Designing a minibinder for an RNA-binding protein from Candidatus Edwardsbacteria

The only tryptophan in the target sequence lies in a helix near its C-terminus, at a site that also includes hydrophobic helix faces and several charged residues. The target is an RNA-binding protein from Candidatus Edwardsbacteria, possibly just one domain of it, and the binder is a four-helix design of 65 residues. All structures and binding effects described here were computed, and none was measured.

Target sequence: MAKTIIIDGYNLAFASGKIRPVLLKEKKEGRALLLDILAGYKKALGYDITVIFDGAEGKEHKGDRVRGIRVFYSKPPQNADRVIKDKASIMKKTKTLTVVTSDRELAHHVKGRQVEVIGSGAFLEKMEREMTLRGADKERPGKIDVKEWMEYFGIKGKE

Starting binder: QYILDRTLYIIENGDYDDEGAAALAAFAFFLSGPSSGEALLQFHREAKKMTKKEIIELLKKIKKQ

This is the structural model for those sequences.
């Protein structure tokens, strides 16, 4: 049985120094980037992942799948916090679940016996640890310069 | 390097299509690659154009260094 994670989408994206600039320039690109990264995470670790975004996309509670990630957008006047609270309230009746957010009020509201809350920054660190979990290997042989990736296949980066 | 090794293992031993391999590579790049959001976005865009074979070949060449 896969462990279930509910993610406060923009809260997580803004916590990432890599994703936040993309999101600030164009929200659609930032959301797509986040979802593809989480799709890779899901495939690597086998979690069941749901992402909630604030927005008037007109798809509140509609479970669109983006590469295996279930995505919901809040519909005003409800925000993402309310959607997360509602989903956690229902899902905790049959599942142990993790909610990812750094919002203290939301964390306090949903945290309980069946619901763990992890801050967005801590979640980013958790993802890295899970990919290096074997014996807590010393860090960093996997850090790679962007030039290395780009030059290897002739992909030009912006200089 | 451990992130690249594990990513390769997952891609080579899983029944993933091109899209799945691209997602795994993007995740690996996010964790272990450069700190620039622009570079991450460029890699993300290019990986989506690649086949599973091309992605495996890319990761193997990078790992070899």
């Amino acid at each position: 049985m896969a462990k279930t994670i509910i993610i406060d989408g923009y809260n997580l994206a803004f916590a990432s120094g890599k994703i936040r600039p993309v999101l600030l320039k164009e929200k659609k690109e930032g959301r797509a980037l986040l979802l593809d990264i989480l799709a890779g995470y899901k495939k690597a670790l086998g979690y069941d992942i749901t992402v909630i975004f604030d927005g008037a996309e007109g798809k509140e509670h509609k479970g669109d799948r983006v590469r295996g990630i279930r995505v919901f957008y809040s519909k005003p006047p409800q925000n993402a916090d309310r959607v997360i609270k509602d989903k956690a309230s229902i899902m905790k009746k049959t599942k142990t679940l993790t909610v990812v957010t750094s919002d203290r009020e939301l964390a306090h509201h949903v945290k309980g016996r069946q619901v763990e809350v992890i801050g967005s920054g801590a979640f980013l660190e958790k993802m890295e640890r899970e990919m290096t979990l074997r014996g807590a290997d010393k860090e960093r042989p996997g850090k790679i310069d962007v030039k290395e990736w780009m030059e290897y296949f002739g992909i030009k980066g912006k200089e | 390097q451990y992130i690249l090794d594990r990513t390769l293992y997952i891609i080579e031993n899983g029944d993933y299509d091109d899209e799945g391999a691209a997602a795994l590579a993007a995740f690996a790049f996010f964790l272990s690659g450069p700190s620039s959001g622009e570079a991450l976005l460029q890699f993300h865009r290019e990986a989506k154009k690649m086949t599973k074979k091309e992605i495996i070949e890319l990761l193997k060449k990078i790992k070899k260094q």

A script chose the edits, and each candidate was built on and compared with the incumbent, the best design up to that point. Edits always refer to the binder, and the residues it contacts belong to the target.

1. L31F+L58H replaced two leucines: Leu31, in helix 2, lay against target Met127, Glu128 and Met131, and Leu58, in helix 4, against Tyr152 and Phe153. The candidate was a poorer predicted binder and was dropped. The pose shifted, Phe31 traded Met131 for Leu124, and His58 made no lasting contact. A polar histidine may suit the aromatic patch badly, though either edit could have been responsible.

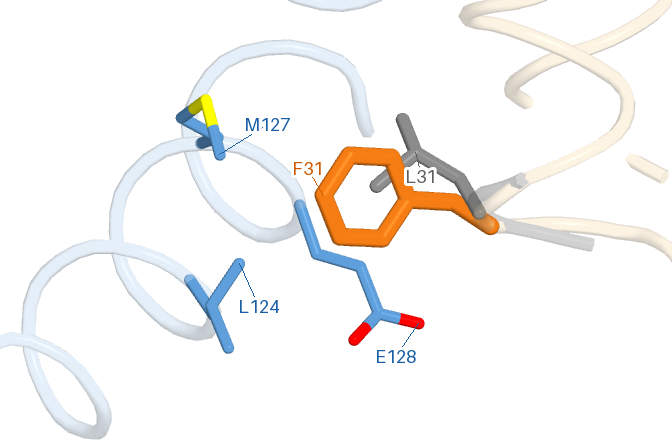
L31F near target Leu124, Met127 and Glu128, with the old binder laid onto the new pose; close-ups show old side chains gray, new ones orange and target residues blue. Each close-up shows one of several predicted models, with close polar atoms joined by dashes; the text goes by what most predictions agree on, which may be fewer bonds.

2. F27V+P34G altered Phe27, in helix 2, which contacted target Gly40, Tyr41, Met127 and Met131, and loop residue Pro34, which met Val146. The pair was expected to reduce affinity, so the incumbent stayed. In a shifted pose, Val27 reached Ile37 but lost Tyr41 and Met127, while Gly34 only grazed Val146. Smaller side chains probably left hydrophobic surface uncovered.

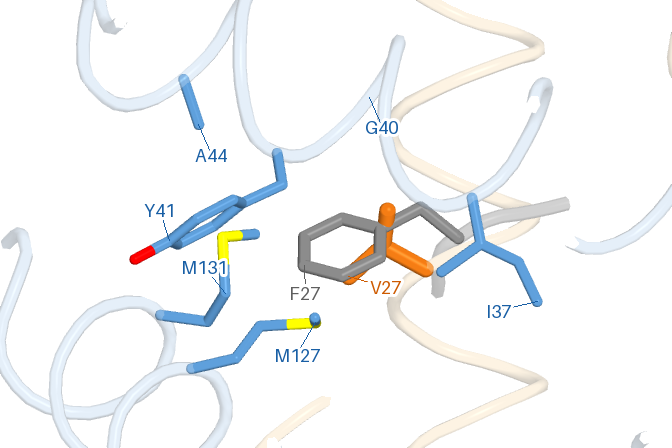
F27V with target Ile37, Gly40, Tyr41, Met127 and Met131.

3. H44R changed a helix 3 histidine that rested on target Leu33 and hydrogen-bonded to Asp36. Predicted binding was essentially unchanged, and His44 was retained. Arg44 formed salt bridges with Glu29 and Asp36. Exposed charges also interact well with water, which may explain why the new pairs brought no net gain.

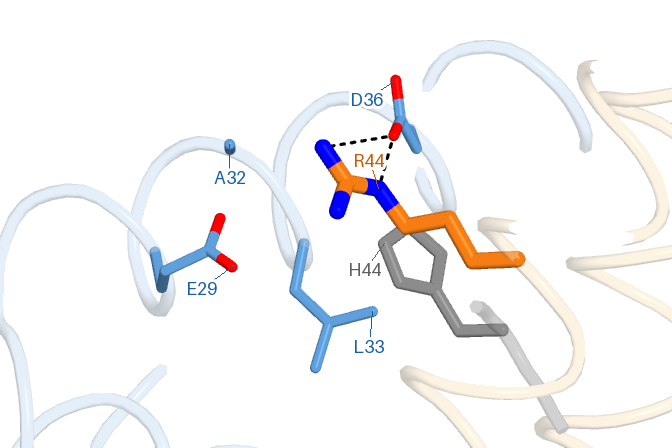
H44R with target Glu29, Ala32, Leu33 and Asp36.

4. K61S+I62L fell in helix 4, where Lys61 leaned on target Tyr152 and Ile62 on Ile144 and Trp149. The candidate matched the incumbent in predicted affinity without replacing it. Ser61 hardly reached Tyr152, and Leu62 kept only Trp149, suggesting that the lost contacts were peripheral.

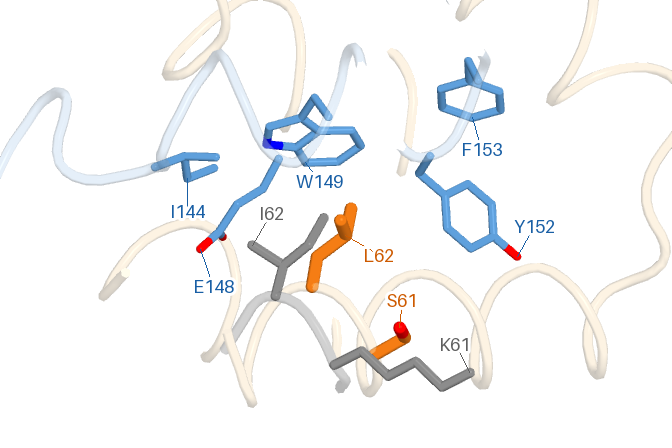
K61S+I62L with target Ile144, Trp149 and Tyr152.

5. R6I removed a helix 1 arginine that hydrogen-bonded to the backbone of target Glu130 and touched Met131. No real change in affinity was predicted, and the edit was set aside. The pose moved, placing Ile6 against Met131, Thr132 and Gly135, where nonpolar contact perhaps made up for the hydrogen bond.

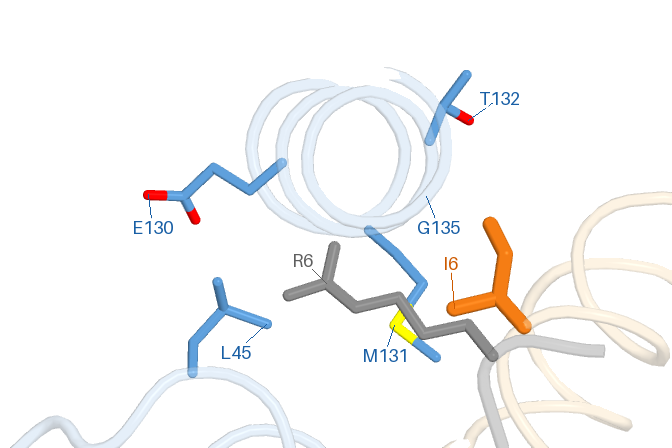
R6I with target Glu130, Met131, Thr132 and Gly135.

6. G20D added a side chain in helix 2, where Gly20 had scarcely touched target Lys43. This candidate was a better predicted binder and became the incumbent. Asp20 lay against Lys43 and formed a salt bridge with it. The gain probably came from pairing with that positive charge at no cost in existing contacts; replacing glycine can also steady a helix.

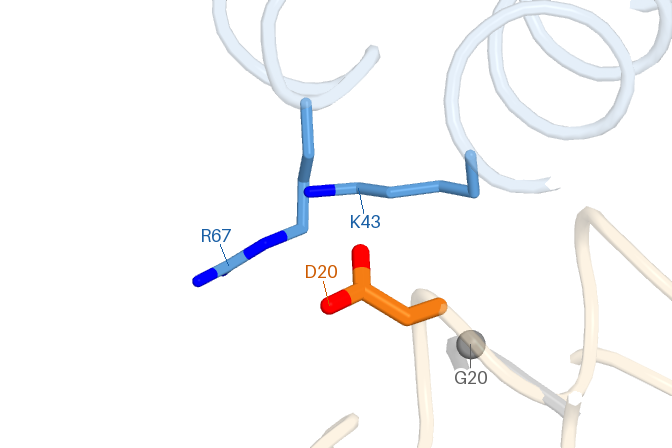
G20D with target Lys43 and Arg67.

7. A23S+K48R changed Ala23, in helix 2 against target Ala39, and Lys48, in helix 3, which bridged to Asp36 near the like charge of target Arg65. The edits were expected to enhance affinity, and both were carried forward. Ser23 kept Ala39 and hydrogen-bonded to Asp36, while Arg48 lacked the salt bridge and lay against Arg67 despite their shared charge. The serine hydroxyl may have helped, but neither edit was tested alone.

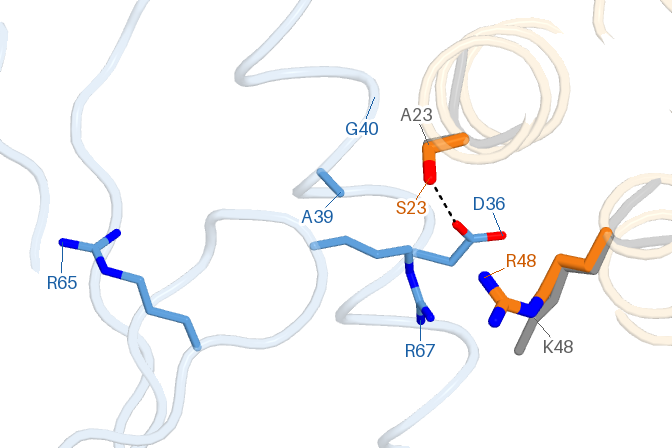
A23S+K48R with target Asp36, Ala39, Arg65 and Arg67.

8. Y16E+F30Y involved loop residue Tyr16, hydrogen-bonded to the backbone of target Lys43, and helix 2 residue Phe30, nestled against Lys18, Ile19, Ile37 and Leu124. Predicted affinity stayed level, and neither edit was kept. Glu16 barely reached Lys43; Tyr30 gained a hydrogen bond to Ser16 but lost Leu124. Gains and losses may have cancelled.

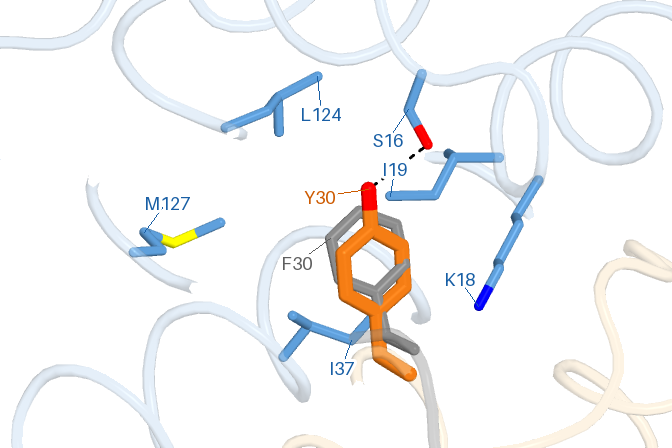
F30Y with target Ser16, Lys18, Ile19, Ile37 and Leu124.

9. Y2P+E19D replaced Tyr2, in helix 1, which by then touched target Glu139 and Arg140, and Glu19, in helix 2, which bridged to Arg67. The result was a better predicted binder and the new incumbent. Pro2 only brushed Met131 and Thr132, and Asp19 had no steady partner, although binder Arg48 now formed a salt bridge with target Asp36. That bridge may have contributed, but the edited residues' own contacts did not explain the gain.

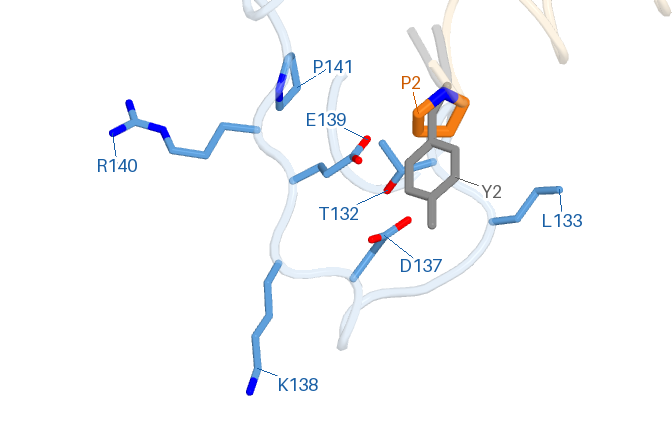
Y2P with target Thr132, Glu139 and Arg140.

10. R6K+Y16I revisited Arg6 and Tyr16, hydrogen-bonded to the backbones of target Glu130 and Lys43, respectively. The candidate was neither a better nor a poorer predicted binder, so the incumbent stood. Lys6 reproduced the arginine's contacts, and Ile16 touched Lys43 without a hydrogen bond, suggesting that this bond was dispensable.

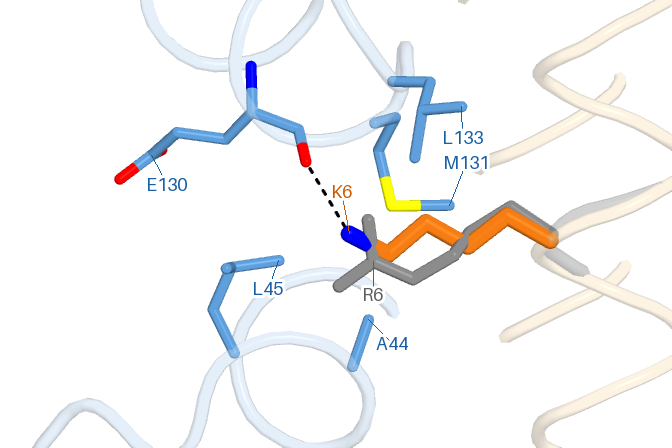
R6K with target Glu130 and Met131.

11. F29Y+P34A changed Phe29, in helix 2 against target Trp149, and Pro34, which now met Val146 and Trp149 and made a backbone hydrogen bond to Lys18. Expected affinity was about the same, and the pair was not adopted. The pose shifted, leaving Tyr29 without a regular partner and Ala34 against Lys18. The contacts did not explain why these losses were tolerated.

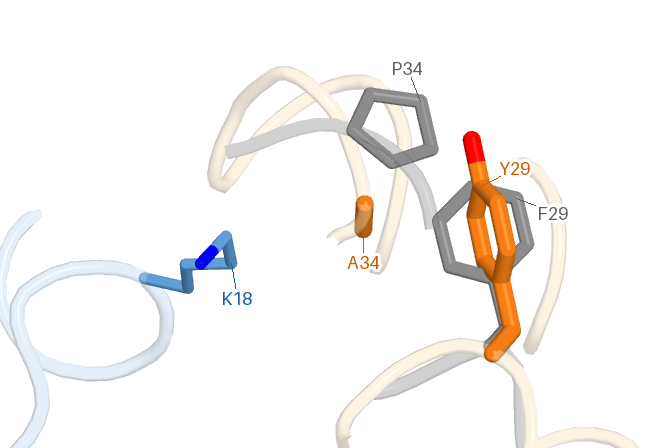
F29Y+P34A with target Lys18, the old binder laid onto the new pose.

12. I10M exchanged a helix 1 isoleucine that touched target Ala44. It left predicted binding much as before and was not kept. Met10 met the same alanine, so one nonpolar side chain apparently stood in for the other.

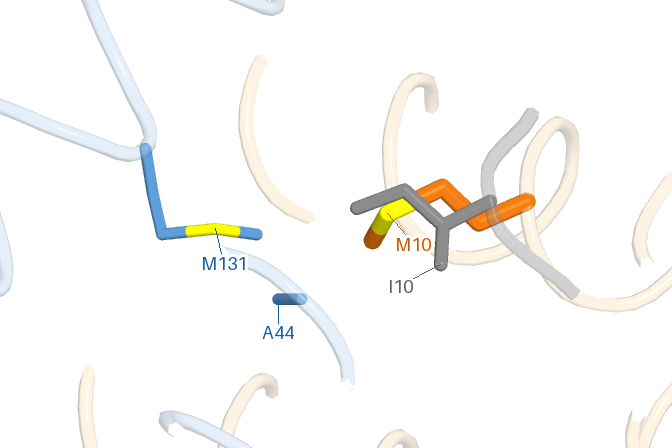
I10M with target Ala44 and Met131.

13. F29Y+S32A altered Phe29, against target Trp149, and Ser32, also in helix 2, which skimmed Gly142, Lys143, Ile144 and Trp149. The prediction showed no appreciable change, and the incumbent remained. Tyr29 held Trp149 this time, and Ala32 grazed Ile144. Moving hydroxyls around this lightly engaged edge seemed to matter little.

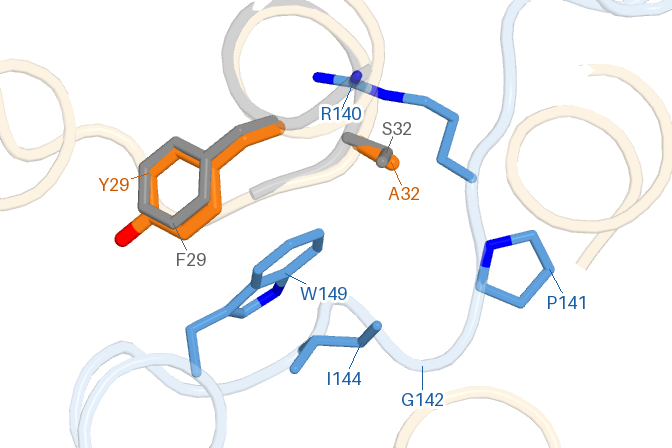
F29Y+S32A with target Gly142, Ile144 and Trp149.

14. L24W+P34W put tryptophans in place of Leu24, in helix 2 over target Gly40, Lys43 and Ala44, and Pro34, beside Lys18, Val146 and Trp149. The candidate was a far poorer predicted binder and was discarded. Trp24 lost Gly40, and Trp34 only skimmed Ile144. Either ring may have been too bulky to sit where the smaller residue had.

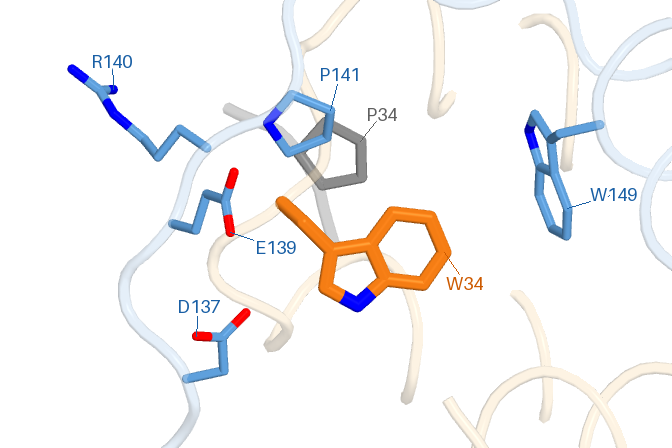
P34W with target Arg140, Pro141 and Trp149, the old binder laid onto the new pose.

15. L24Y+L40E changed Leu24, over target Gly40, Lys43 and Ala44, and helix 3 residue Leu40, against Lys18, Leu33 and Ile37. These edits were expected to reduce affinity sharply and were rejected. Tyr24, like the tryptophan, lost Gly40, hinting that this shallow surface suits leucine better than large rings. Glu40 bridged to Lys18 but lost Ile37, and a charge beside hydrophobic residues may also have been costly.

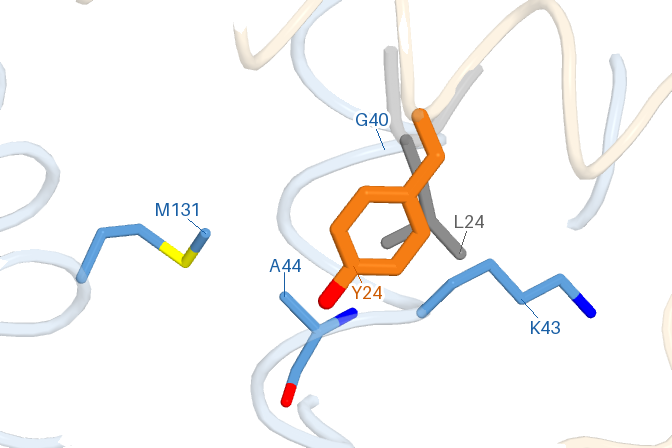
L24Y with target Gly40, Lys43 and Ala44.

16. I3V+F29Y involved Ile3, in helix 1 against target Thr132, and Phe29, against Trp149. Predicted affinity hardly moved, and neither edit was carried forward. Val3 made only glancing contact with Met131 and Thr132, as did Tyr29 with Lys18. Neither original contact appeared essential.

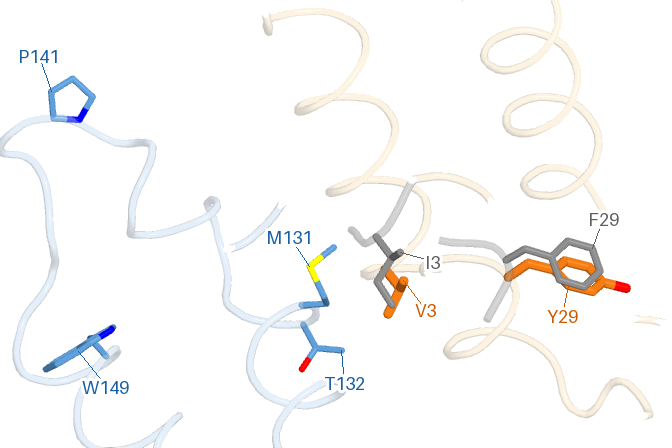
I3V+F29Y with target Met131, Thr132 and Trp149.

17. E38L+R48Y removed two charges from helix 3: Glu38 bridged to target Lys158, and Arg48 bridged to Asp36 while touching Arg67. A much poorer predicted binder resulted, and the incumbent stayed. Leu38 had no stable contact. Tyr48 touched Asp36 and hydrogen-bonded to Arg67, but binder Ser23 lost its hydrogen bond to target Asp36. The loss of these polar links was a plausible cause.

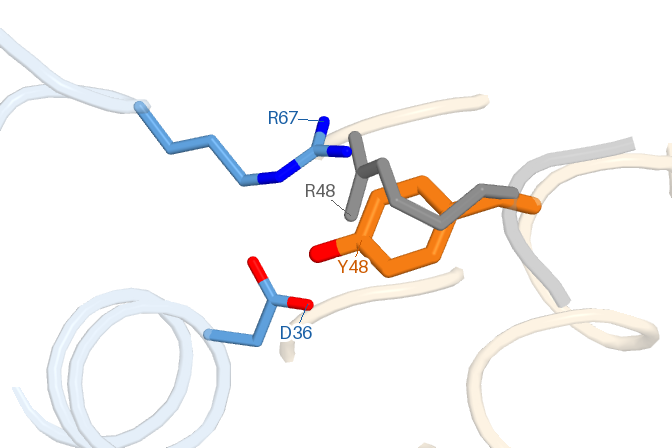
E38L+R48Y shown at the R48Y edit, with target Asp36 and Arg67.

18. R48Y+K61L again replaced Arg48, the partner of target Asp36, this time with Lys61, which rested on Tyr152. The pair was expected to reduce affinity greatly and was dropped. Leu61 kept Tyr152, but Tyr48 again displaced the salt bridge, and binder Ser23 again lost its bond to target Asp36. The repeated pattern pointed to R48Y, although that edit was never isolated.

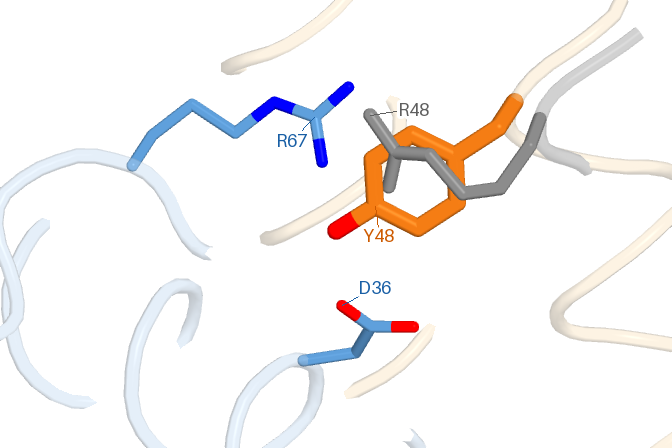
R48Y with target Asp36 and Arg67.

19. I10Y+F27E replaced Ile10, against target Ala44, and Phe27, which spanned Ile37, Gly40, Tyr41, Met127 and Met131. This was a far poorer predicted binder, so it was not kept. Tyr10 still touched Ala44. Glu27 hydrogen-bonded to the backbone of Tyr41 but, like the earlier valine, lost Met127. Burying a carboxylate in this hydrophobic pocket was the likelier cause, though the tyrosine may have contributed.

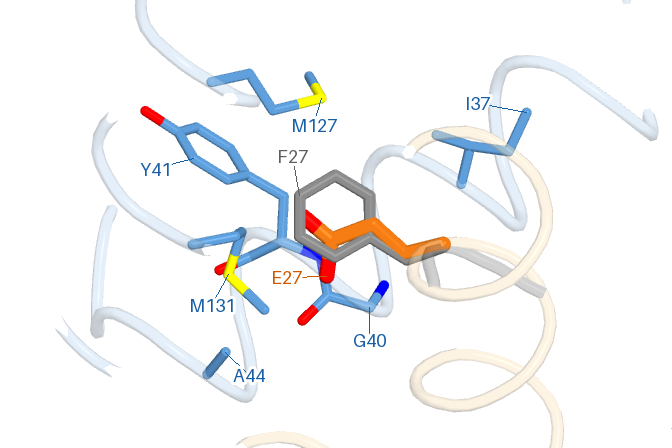
F27E with target Ile37, Gly40, Tyr41, Met127 and Met131.

The best design overall was candidate 9, carrying Y2P+E19D+G20D+A23S+K48R. It was a far better predicted binder than the starting design, and its interface was modelled with confidence.

Final binder: QPILDRTLYIIENGDYDDDDAASLAAFAFFLSGPSSGEALLQFHREARKMTKKEIIELLKKIKKQ

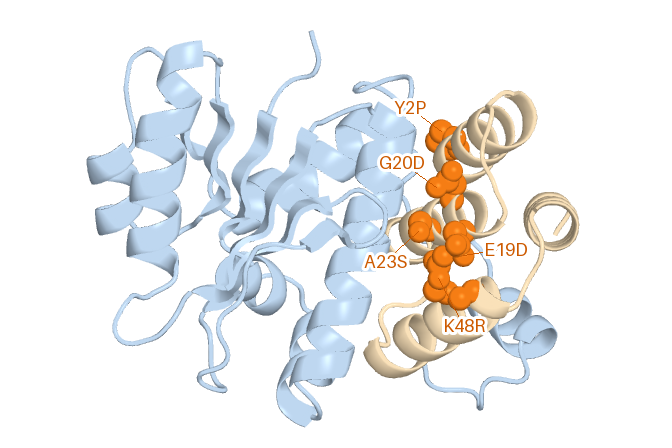
The final complex, with the target pale blue, the binder pale orange and side chains that differ from the start as orange spheres.

Against this target, the predictions favored a hydrophobic center. Binder Phe27 filled the pocket between target Ile37, Tyr41, Met127 and Met131, flanked by binder Phe30 and Leu31. Binder Leu24 covered target Gly40 and Ala44, binder Leu40 met target Leu33 and Ile37, and binder Leu58 covered target Tyr152 and Phe153. Contacts with target Trp149 were shared among several binder residues, and some could be lost without a predicted penalty.

Around that center, the predictions favored well-placed polar groups: aspartate at binder position 20 for target Lys43, and serine at 23 together with arginine at 48 for target Asp36. Binder positions 6, 16, 29 and 44 tolerated the substitutions tried.

The edits to avoid, each seen only in a pair, were a small or charged residue at binder position 27, large rings at 24, tyrosine at 48 and, less certainly, glutamate at 40, histidine at 58, and glycine or tryptophan at 34.